# Redesigning a minibinder against a Burkholderiaceae DNA packaging protein

Target sequence: MSAILEMEVTDADLAAMFGMTTRWVRDRAGDGTIARIGRNRYALGDSVQALIAYQTGGDVGEEINKARLRKLNADAARAEHALDVERRKYVLVDDVERAWGHLTMGLQRNLMNVPGRAVLQLLRETDEATWKQKLKAEIVSALEQNKADIFNMTKEDFYDGQDDEIAGD

Starting binder: MSDLTPEERERRRKLAEGAGSVGDLFRGLREHEDEAYDKLRAFIRAKKGDADDETIEEASDALSDIFWEVFIRR

Folding the sequences together gives this model.
């Protein structure tokens, strides 16, 4: 047996031989690939053989595959984001129909309050022209509320994730 | 809003004199349906695209104007 194989070397020596960092060498000691024989001391022969076997068995290949996977995932996330941005520009027929229904239901609700309130407040009103004028004023008030309801309408008011289902097709 | 100004009361009174019945409002909306849908589509596009507040307000005002044109202005 050559005395060279029994030489004691440091993590820096092994890192330099393999073109790696001293952290990489210490990690190989931590996972049991190579054995420390003292404070930052390694048997050259045993350590070189174990590190060669480790590299042919795949730590470098695993790092390359992880980097490829990270790149593919990042590219996929960017593509998904770009598609989401484009889909925000589309207006579906179902979106329009739901929003129209929402707005007309809101207007109907505002107008349904008018007869009840008018009856309670105008029970003693006997002049038809005054009655009609006050009723029309309540209708105008409902239209003013409808304007505010339109401005405040949210995305949830006209779709429930329909875009996501269509996008998944 | 228990304290409308005299000017606001007069504006409301004049609008009420020009306003049709509830039935006339919905009939007018059917007659303007294509235009209302165009304005509604523009509003939805602005909201889905997260447009700035000025753009959203312009689209919402355009849609609201259809209701007022049908009922108040013609």
């Amino acid at each position: 047996m050559s005395a060279i194989l029994e030489m004691e070397v440091t993590d820096a020596d092994l890192a330099a031989m393999f073109g790696m960092t001293t952290r990489w060498v210490r990690d190989r000691a931590g996972d049991g690939t190579i054995a420390r024989i003292g404070r930052n001391r390694y048997a050259l022969g045993d350590s070189v053989q174990a590190l060669i076997a480790y590299q042919t068995g795949g730590d470098v290949g695993e790092e390359i595959n992880k980097a490829r996977l990270r790149k593919l995932n990042a590219d996929a996330a960017r593509a998904e984001h770009a598609l989401d941005v484009e889909r925000r520009k589309y207006v579906l027929v179902d979106d329009v129909e739901r929003a129209w229904g929402h707005l007309t239901m809101g207007l109907q609700r505002n107008l349904m309050n008018v007869p009840g309130r008018a009856v309670l407040q105008l029970l003693r009103e006997t002049d038809e022209a005054t009655w009609k004028q006050k009723l029309k004023a309540e209708i105008v008030s409902a239209l003013e509320q409808n304007k505010a309801d339109i401005f405040n309408m949210t995305k949830e008011d006209f779709y429930d994730g329909q875009d996501d289902e269509i996008a998944g097709d | 809003m228990s304290d409308l100004t005299p000017e606001e009361r007069e504006r409301r009174r004049k609008l009420a004199e020009g306003a049709g019945s509830v039935g006339d409002l919905f009939r007018g909306l059917r007659e303007h349906e294509d235009e209302a849908y165009d304005k509604l589509r523009a509003f939805i596009r602005a909201k889905k695209g997260d447009a700035d507040d000025e753009t959203i307000e312009e689209a919402s005002d355009a849609l609201s104007d259809i209701f007022w044109e049908v009922f108040i202005r013609r």

All structures and binding outcomes here come from computer prediction, not from measurement.

## 1. Candidate R13Q+K48W+S60L+W68V

If R13Q+K48W+S60L+W68V were made, binding would probably be compromised. In the starting binder, K48 forms a salt bridge with target D95 and a hydrogen bond to the backbone of target Y90, while W68 covers target V140, L143 and E144. Tryptophan cannot supply that charge, and valine offers less surface. The candidate has no reliable pose, so these explanations remain inferences.

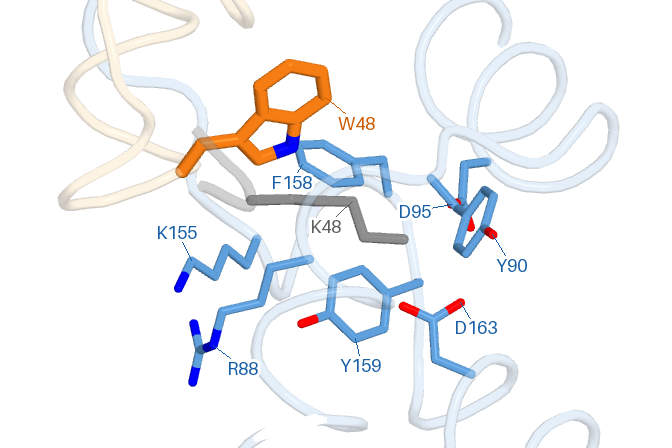
K48W, overlaid on the earlier pose near target R88, Y90 and D95, with the old side chain gray, the new one orange and target residues blue. Throughout, dashed lines are the polar contacts of just the one model drawn; the text follows the consensus of the predictions, so the two can differ.

## 2. Candidate R45G+K48I+D61T+F71L

The R45G+K48I+D61T+F71L variant is predicted to bind worse, and it cannot be placed with confidence. It again gives up the charge of K48, removes the side chain resting on target V91, and shrinks F71, which lies against target I139 and L143. Any of these could contribute.

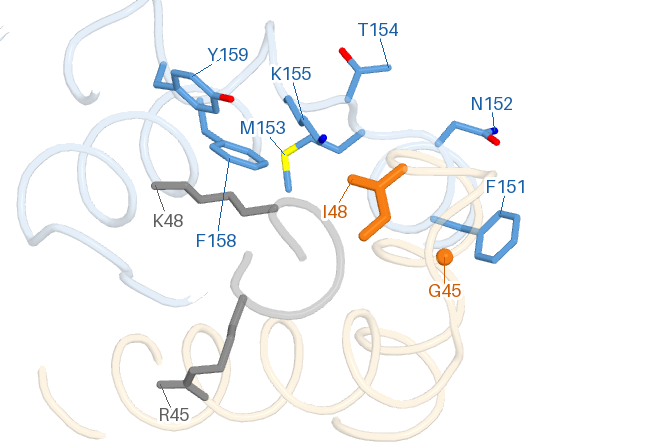
K48I and R45G, overlaid on the earlier pose, with target F158 and Y159.

## 3. Candidate A19V+L25K+Y37F+L40F

Predicted engagement of the target wanes with A19V+L25K+Y37F+L40F. Binder L40 normally nestles against target V96, A99 and W100, where a ring may be too bulky. L25K also puts a charge near the hydrophobic target residues L107, L111 and L143. No dependable pose emerges to test either idea.

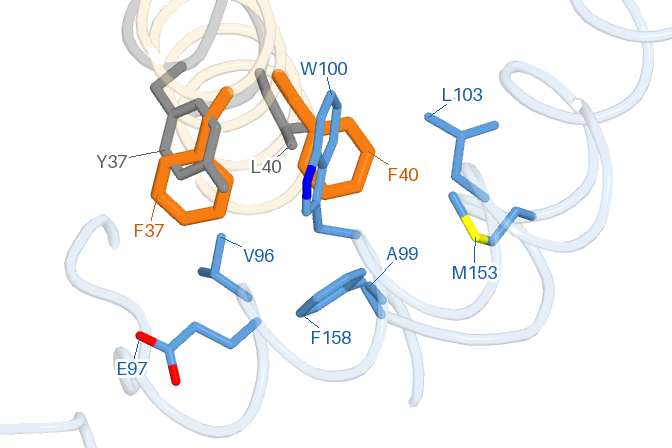
L40F and Y37F with target V96, A99 and W100.

## 4. Candidate R11Q+D53E+W68F

Introducing R11Q+D53E+W68F greatly increases predicted affinity, and this becomes the working design. The binder shifts position. Q11 meets target I4 and L123, where R11 had no lasting contact, and E53 grazes target F151. The smaller F68 leaves target V140 but keeps L143 and E144. The new seating may matter more than any single side chain.

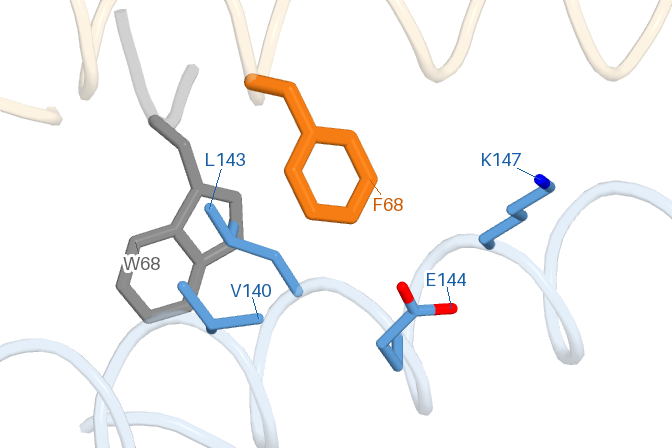
W68F, with the old binder overlaid on the new pose, near target V140, L143 and E144.

## 5. Candidate S21Y+L40F+F67I+F68N

S21Y+L40F+F67I+F68N pushes predicted binding sharply downward and leaves no credible pose. Two binder rings disappear together: F67, which lies against target W100, L107 and I150, and F68, beside target L143. Polar asparagine is probably a poor partner for that leucine, and L40F again risks crowding.

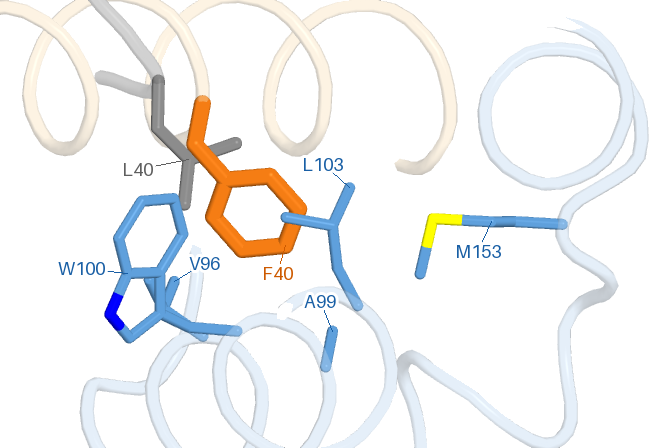
L40F with target V96, A99, W100 and L103.

## 6. Candidate Y37K+E57R

If Y37K+E57R were made, binding would probably improve, and the pair is carried forward. Like the tyrosine before it, K37 lies along target V96 and W100, but its charged tip adds a salt bridge to target E97. R57 keeps the existing contact with target F151. The bridge is a plausible source of the gain, though neither mutation is tried alone.

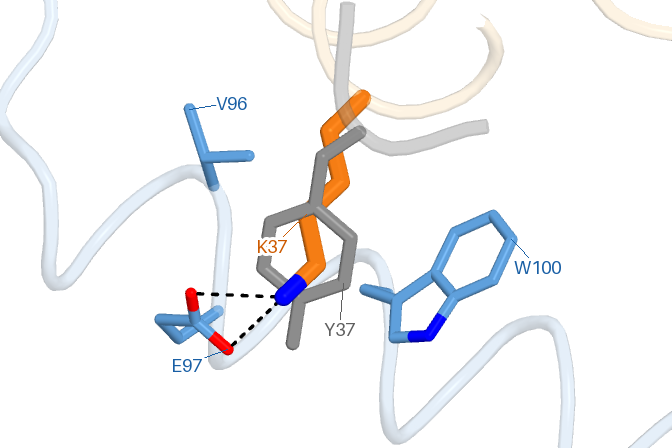
Y37K with target V96, E97 and W100.

## 7. Candidate L15I+F26Y+E33I+D50E

The L15I+F26Y+E33I+D50E variant is expected to bind much worse. Binder F26 sits against target L107, Q108 and L111, whereas Y26 only brushes L107, perhaps because its hydroxyl suits this largely nonpolar surface poorly. The other three positions keep their main partners, but binder R13 loses its salt bridge to target E128.

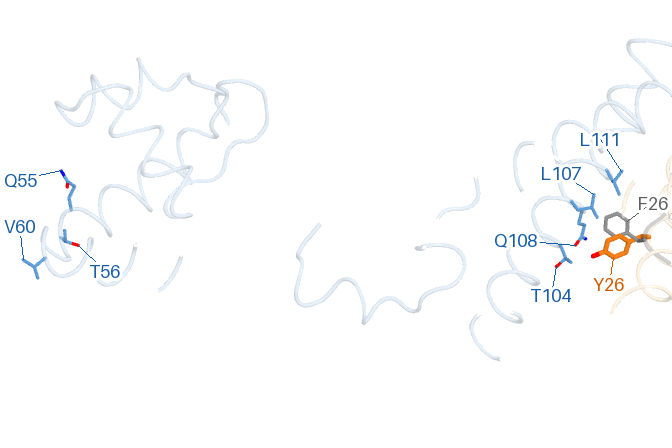
F26Y with target L107, Q108 and L111.

## 8. Candidate L4I+K14R+L40Y

Modelled engagement falls steeply with L4I+K14R+L40Y. Binder position 4 stays off the interface, and R14 reproduces the lysine's contacts with target E125 and W131. Y40, however, loses target V96, as do binder K37 and I44, and the bridge from K48 to target D95 breaks. The larger ring may be prying this region apart.

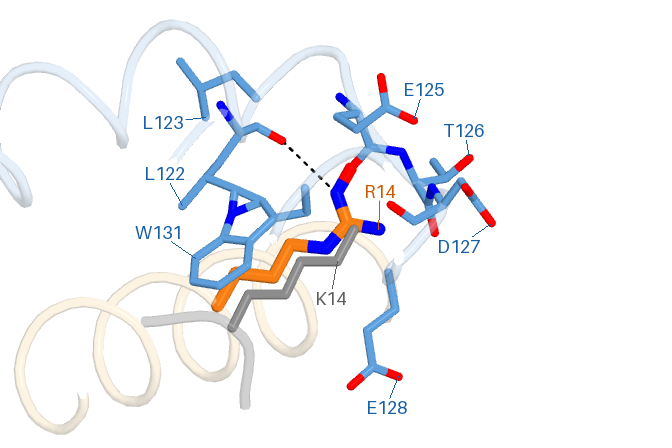
K14R with target E125 and W131.

## 9. Candidate R12M+R41V

Introducing R12M+R41V decreases predicted affinity. V41 still touches target V91 and V96 but cannot make the arginine's hydrogen bond to the V91 backbone, and binder F71 loses target V140. M12 gains contacts with target M17 and L123, which evidently do not compensate.

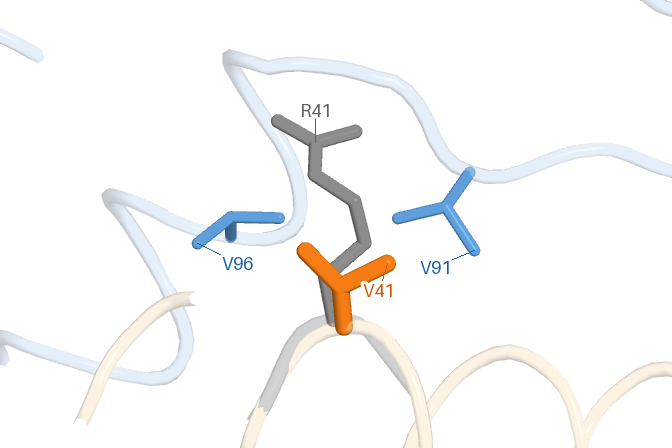
R41V, with the old binder overlaid on the new pose, near target V91 and V96.

## 10. Candidate M1I+L40W+K47M

M1I+L40W+K47M drives predicted binding far downward, and the pose becomes uncertain. Tryptophan is the largest residue yet at binder position 40, in a site lined by target V96, A99, W100 and L103. Methionine also cannot donate the hydrogen bond that K47 makes to the backbone of target M153. Both are reasonable suspects.

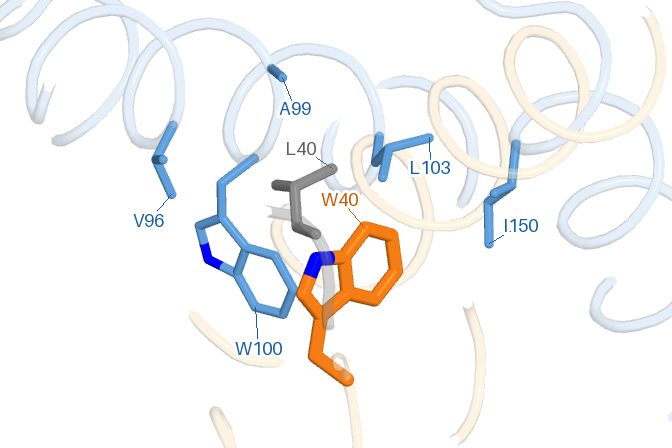
L40W, overlaid on the earlier pose, with target V96, A99, W100 and L103.

## 11. Candidate E17K+R27A

If E17K+R27A were made, binding would probably suffer. Binder E17 lies near the like charge of target E128, so lysine might seem helpful, yet K17 finds no stable partner. Position 27 is off the interface before and after. The cost may be indirect, since binder R13 loses its bridge to target E128 and binder L40 loses target V96.

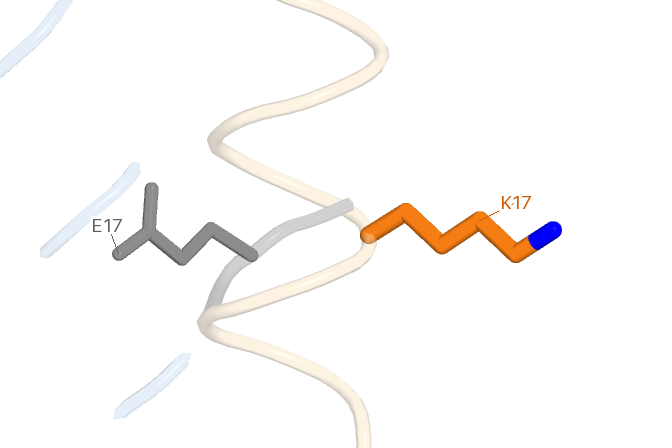
E17K, with the old binder overlaid on the new pose and no target residue near enough to draw.

## 12. Candidate R13E+E53D

The R13E+E53D variant is predicted to bind about as well as the working design, which is retained. E13 trades a salt bridge with target E128 for a like-charge approach, but gains target W131. The shorter D53 only skims target F151. New contacts nearby may offset these losses, and the R13 bridge appears dispensable.

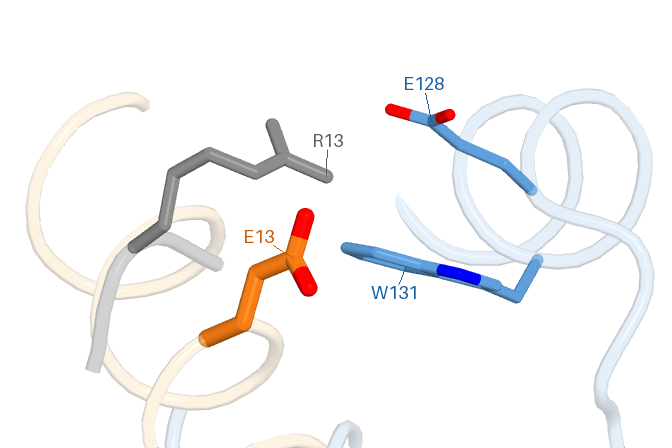
R13E with target E128 and W131.

## 13. Candidate L4Y+F43L

Predicted engagement persists essentially unchanged with L4Y+F43L, so neither mutation is kept. Binder position 4 still has no regular partner. L43 exchanges the ring's contacts with target F151, M153 and F158 for target I150, suggesting that this site does not require an aromatic residue.

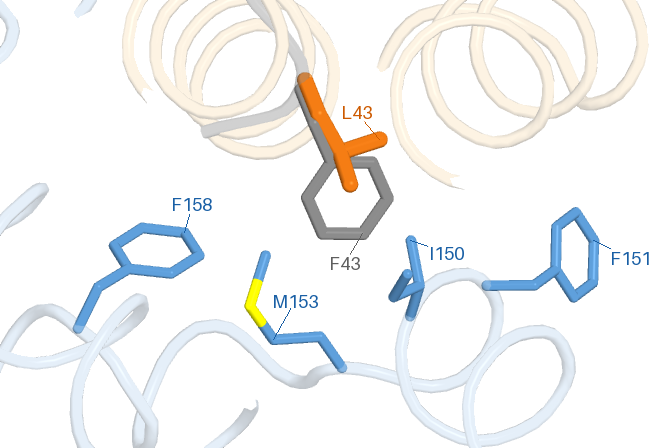
F43L with target I150, F151, M153 and F158.

## 14. Candidate M1F+Q11N+E33Y+A36T

Introducing M1F+Q11N+E33Y+A36T greatly decreases predicted affinity. The binder moves, with F1 reaching target V119 and L123, and N11 meeting target E125 and W131. Meanwhile, position 33 loses target W100, although T36 keeps it, and binder K14 loses its hydrogen bond to the target E125 backbone. New contacts need not pay for those they displace.

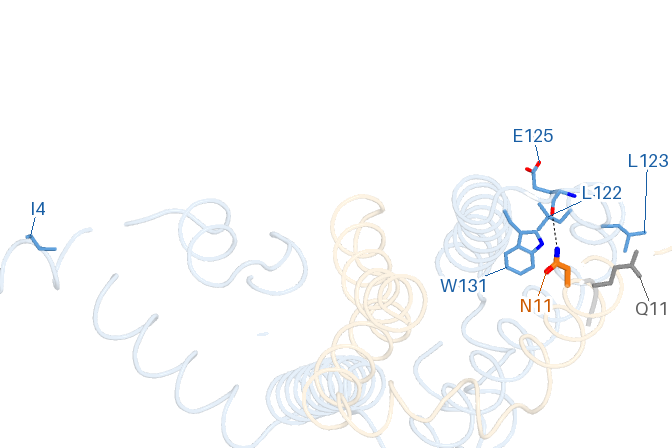
Q11N with target L123, E125 and W131.

## 15. Candidate G18A+A19E+F26L+F43V

G18A+A19E+F26L+F43V pushes predicted binding upward, giving a new working design. A18 adds a methyl group against target P115 and L135, and E19 also reaches P115. L26 retains target Q108 and L111, while V43 meets target I150 and M153. Smaller side chains at 26 and 43 may let the helix settle closer, and alanine generally stabilizes a helix better than glycine. Their separate contributions are unknown.

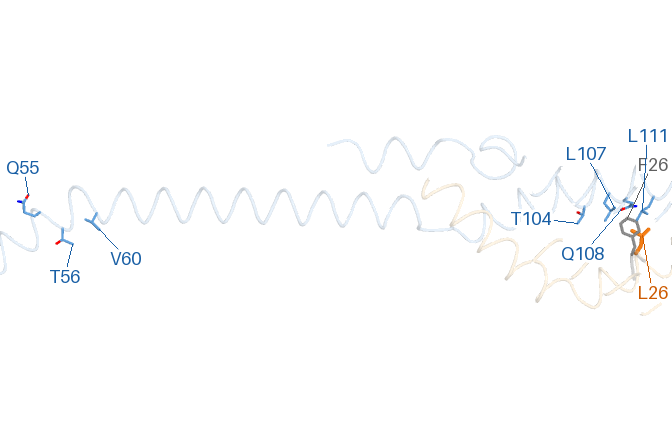
F26L with target L107, Q108 and L111.

## 16. Candidate L15Y+R41A+G49N

If L15Y+R41A+G49N were made, binding would probably be little affected, and the working design stands. Y15 adds target G116 to the leucine's partners, P115 and V119, and N49 forms a hydrogen bond to the backbone of target R88. A41 hardly reaches target V91 and V96. Gains and losses may cancel.

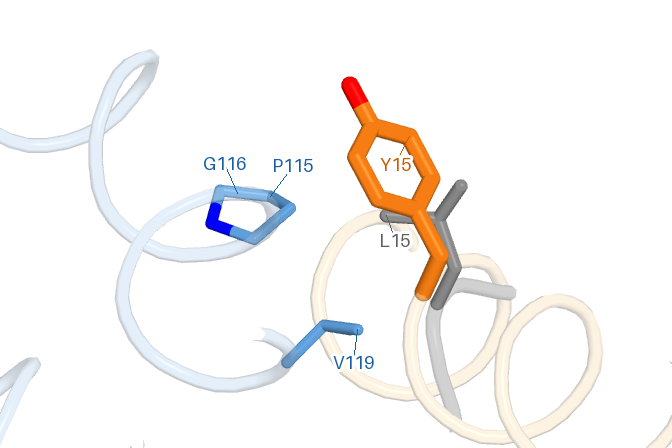
L15Y with target P115, G116 and V119.

## 17. Candidate L15Y+G49N

The L15Y+G49N variant is also expected to bind about as well, and is set aside. Y15 touches the same target residues as leucine, and N49 rests on target R88 without the hydrogen bond. Restoring R41 thus makes little difference, which implies that its packing contributes little in this background.

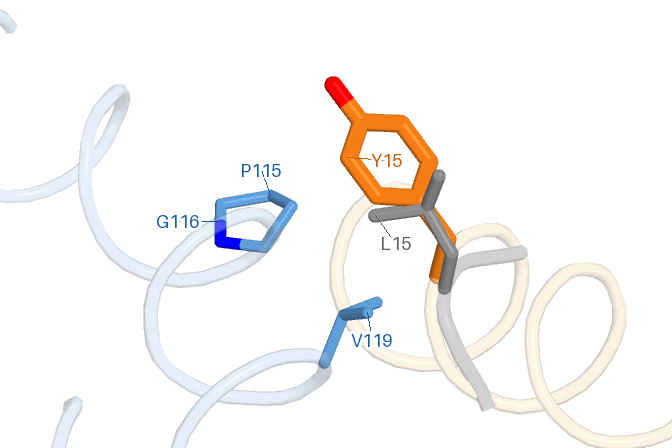
L15Y beside target P115, G116 and V119.

## 18. Candidate A18G+K48R+E53D+R57E

Computed engagement wanes severely with A18G+K48R+E53D+R57E. The pose changes, and all four binder positions lose their partners: target P115 and L135 at position 18, Y90, D95 and F158 at 48, and F151 at 53 and 57. Arginine preserves the lysine's charge but perhaps not its fit. Two earlier mutations are also reversed, so the cause cannot be isolated.

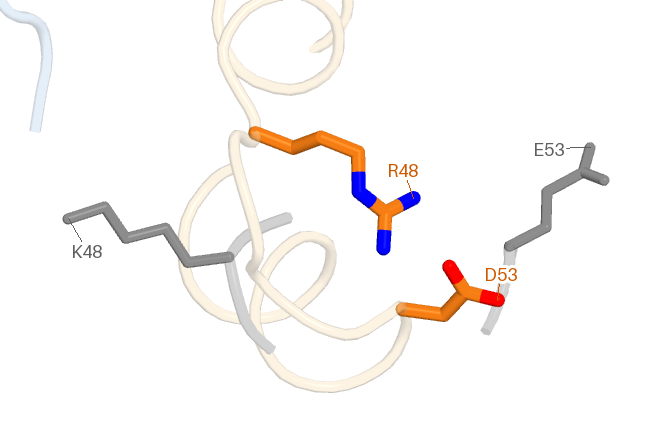
K48R and E53D, with the old binder overlaid on the new pose and no target residue near enough to draw.

## What the target wants from a binder

The best design is candidate 15, which carries R11Q+G18A+A19E+F26L+Y37K+F43V+D53E+E57R+W68F. It has a confidently modelled interface and is predicted to bind far better than the starting binder.

Final binder: MSDLTPEEREQRRKLAEAEGSVGDLLRGLREHEDEAKDKLRAVIRAKKGDADEETIREASDALSDIFFEVFIRR

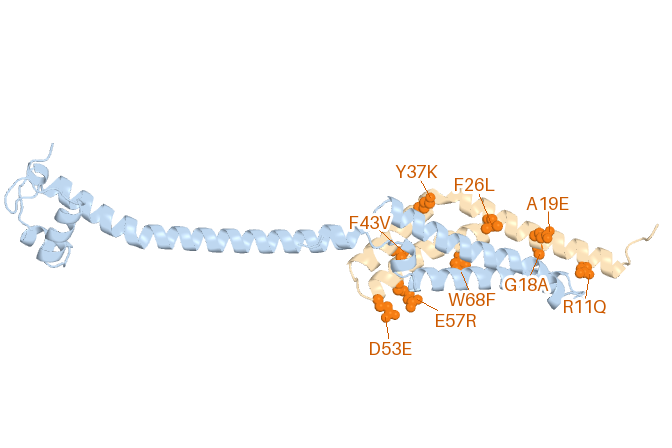
The final complex, with the target pale blue, the binder pale orange and side chains that differ from the start as orange spheres.

The predictions favor a long, mostly hydrophobic interface built from both binder helices. On the first, A18, V22 and L26 cover the target surface around L111 and P115, while L40, V43 and I44 fit the region formed by target V96, W100, I150 and M153. Small or medium aliphatic side chains suit these sites. On the second helix, phenylalanines at 67, 68 and 71 span target W100, L107, I139 and L143, and the long side chains of E53 and R57 rest on target F151.

Lysines supply the favored polar contacts. Binder K37 pairs with target E97 and K48 with target D95, while K14, K47 and K48 donate hydrogen bonds to the target backbone. Binder positions 13 and 15 appear more tolerant.

The predictions argue against an aromatic residue at binder position 40, replacement of K48, tyrosine at 26, and loss of the rings on the second helix. Each of these appears only alongside other mutations, so the warnings are inferences, firmest at positions 40 and 48, where several different replacements accompany poorer predicted binding.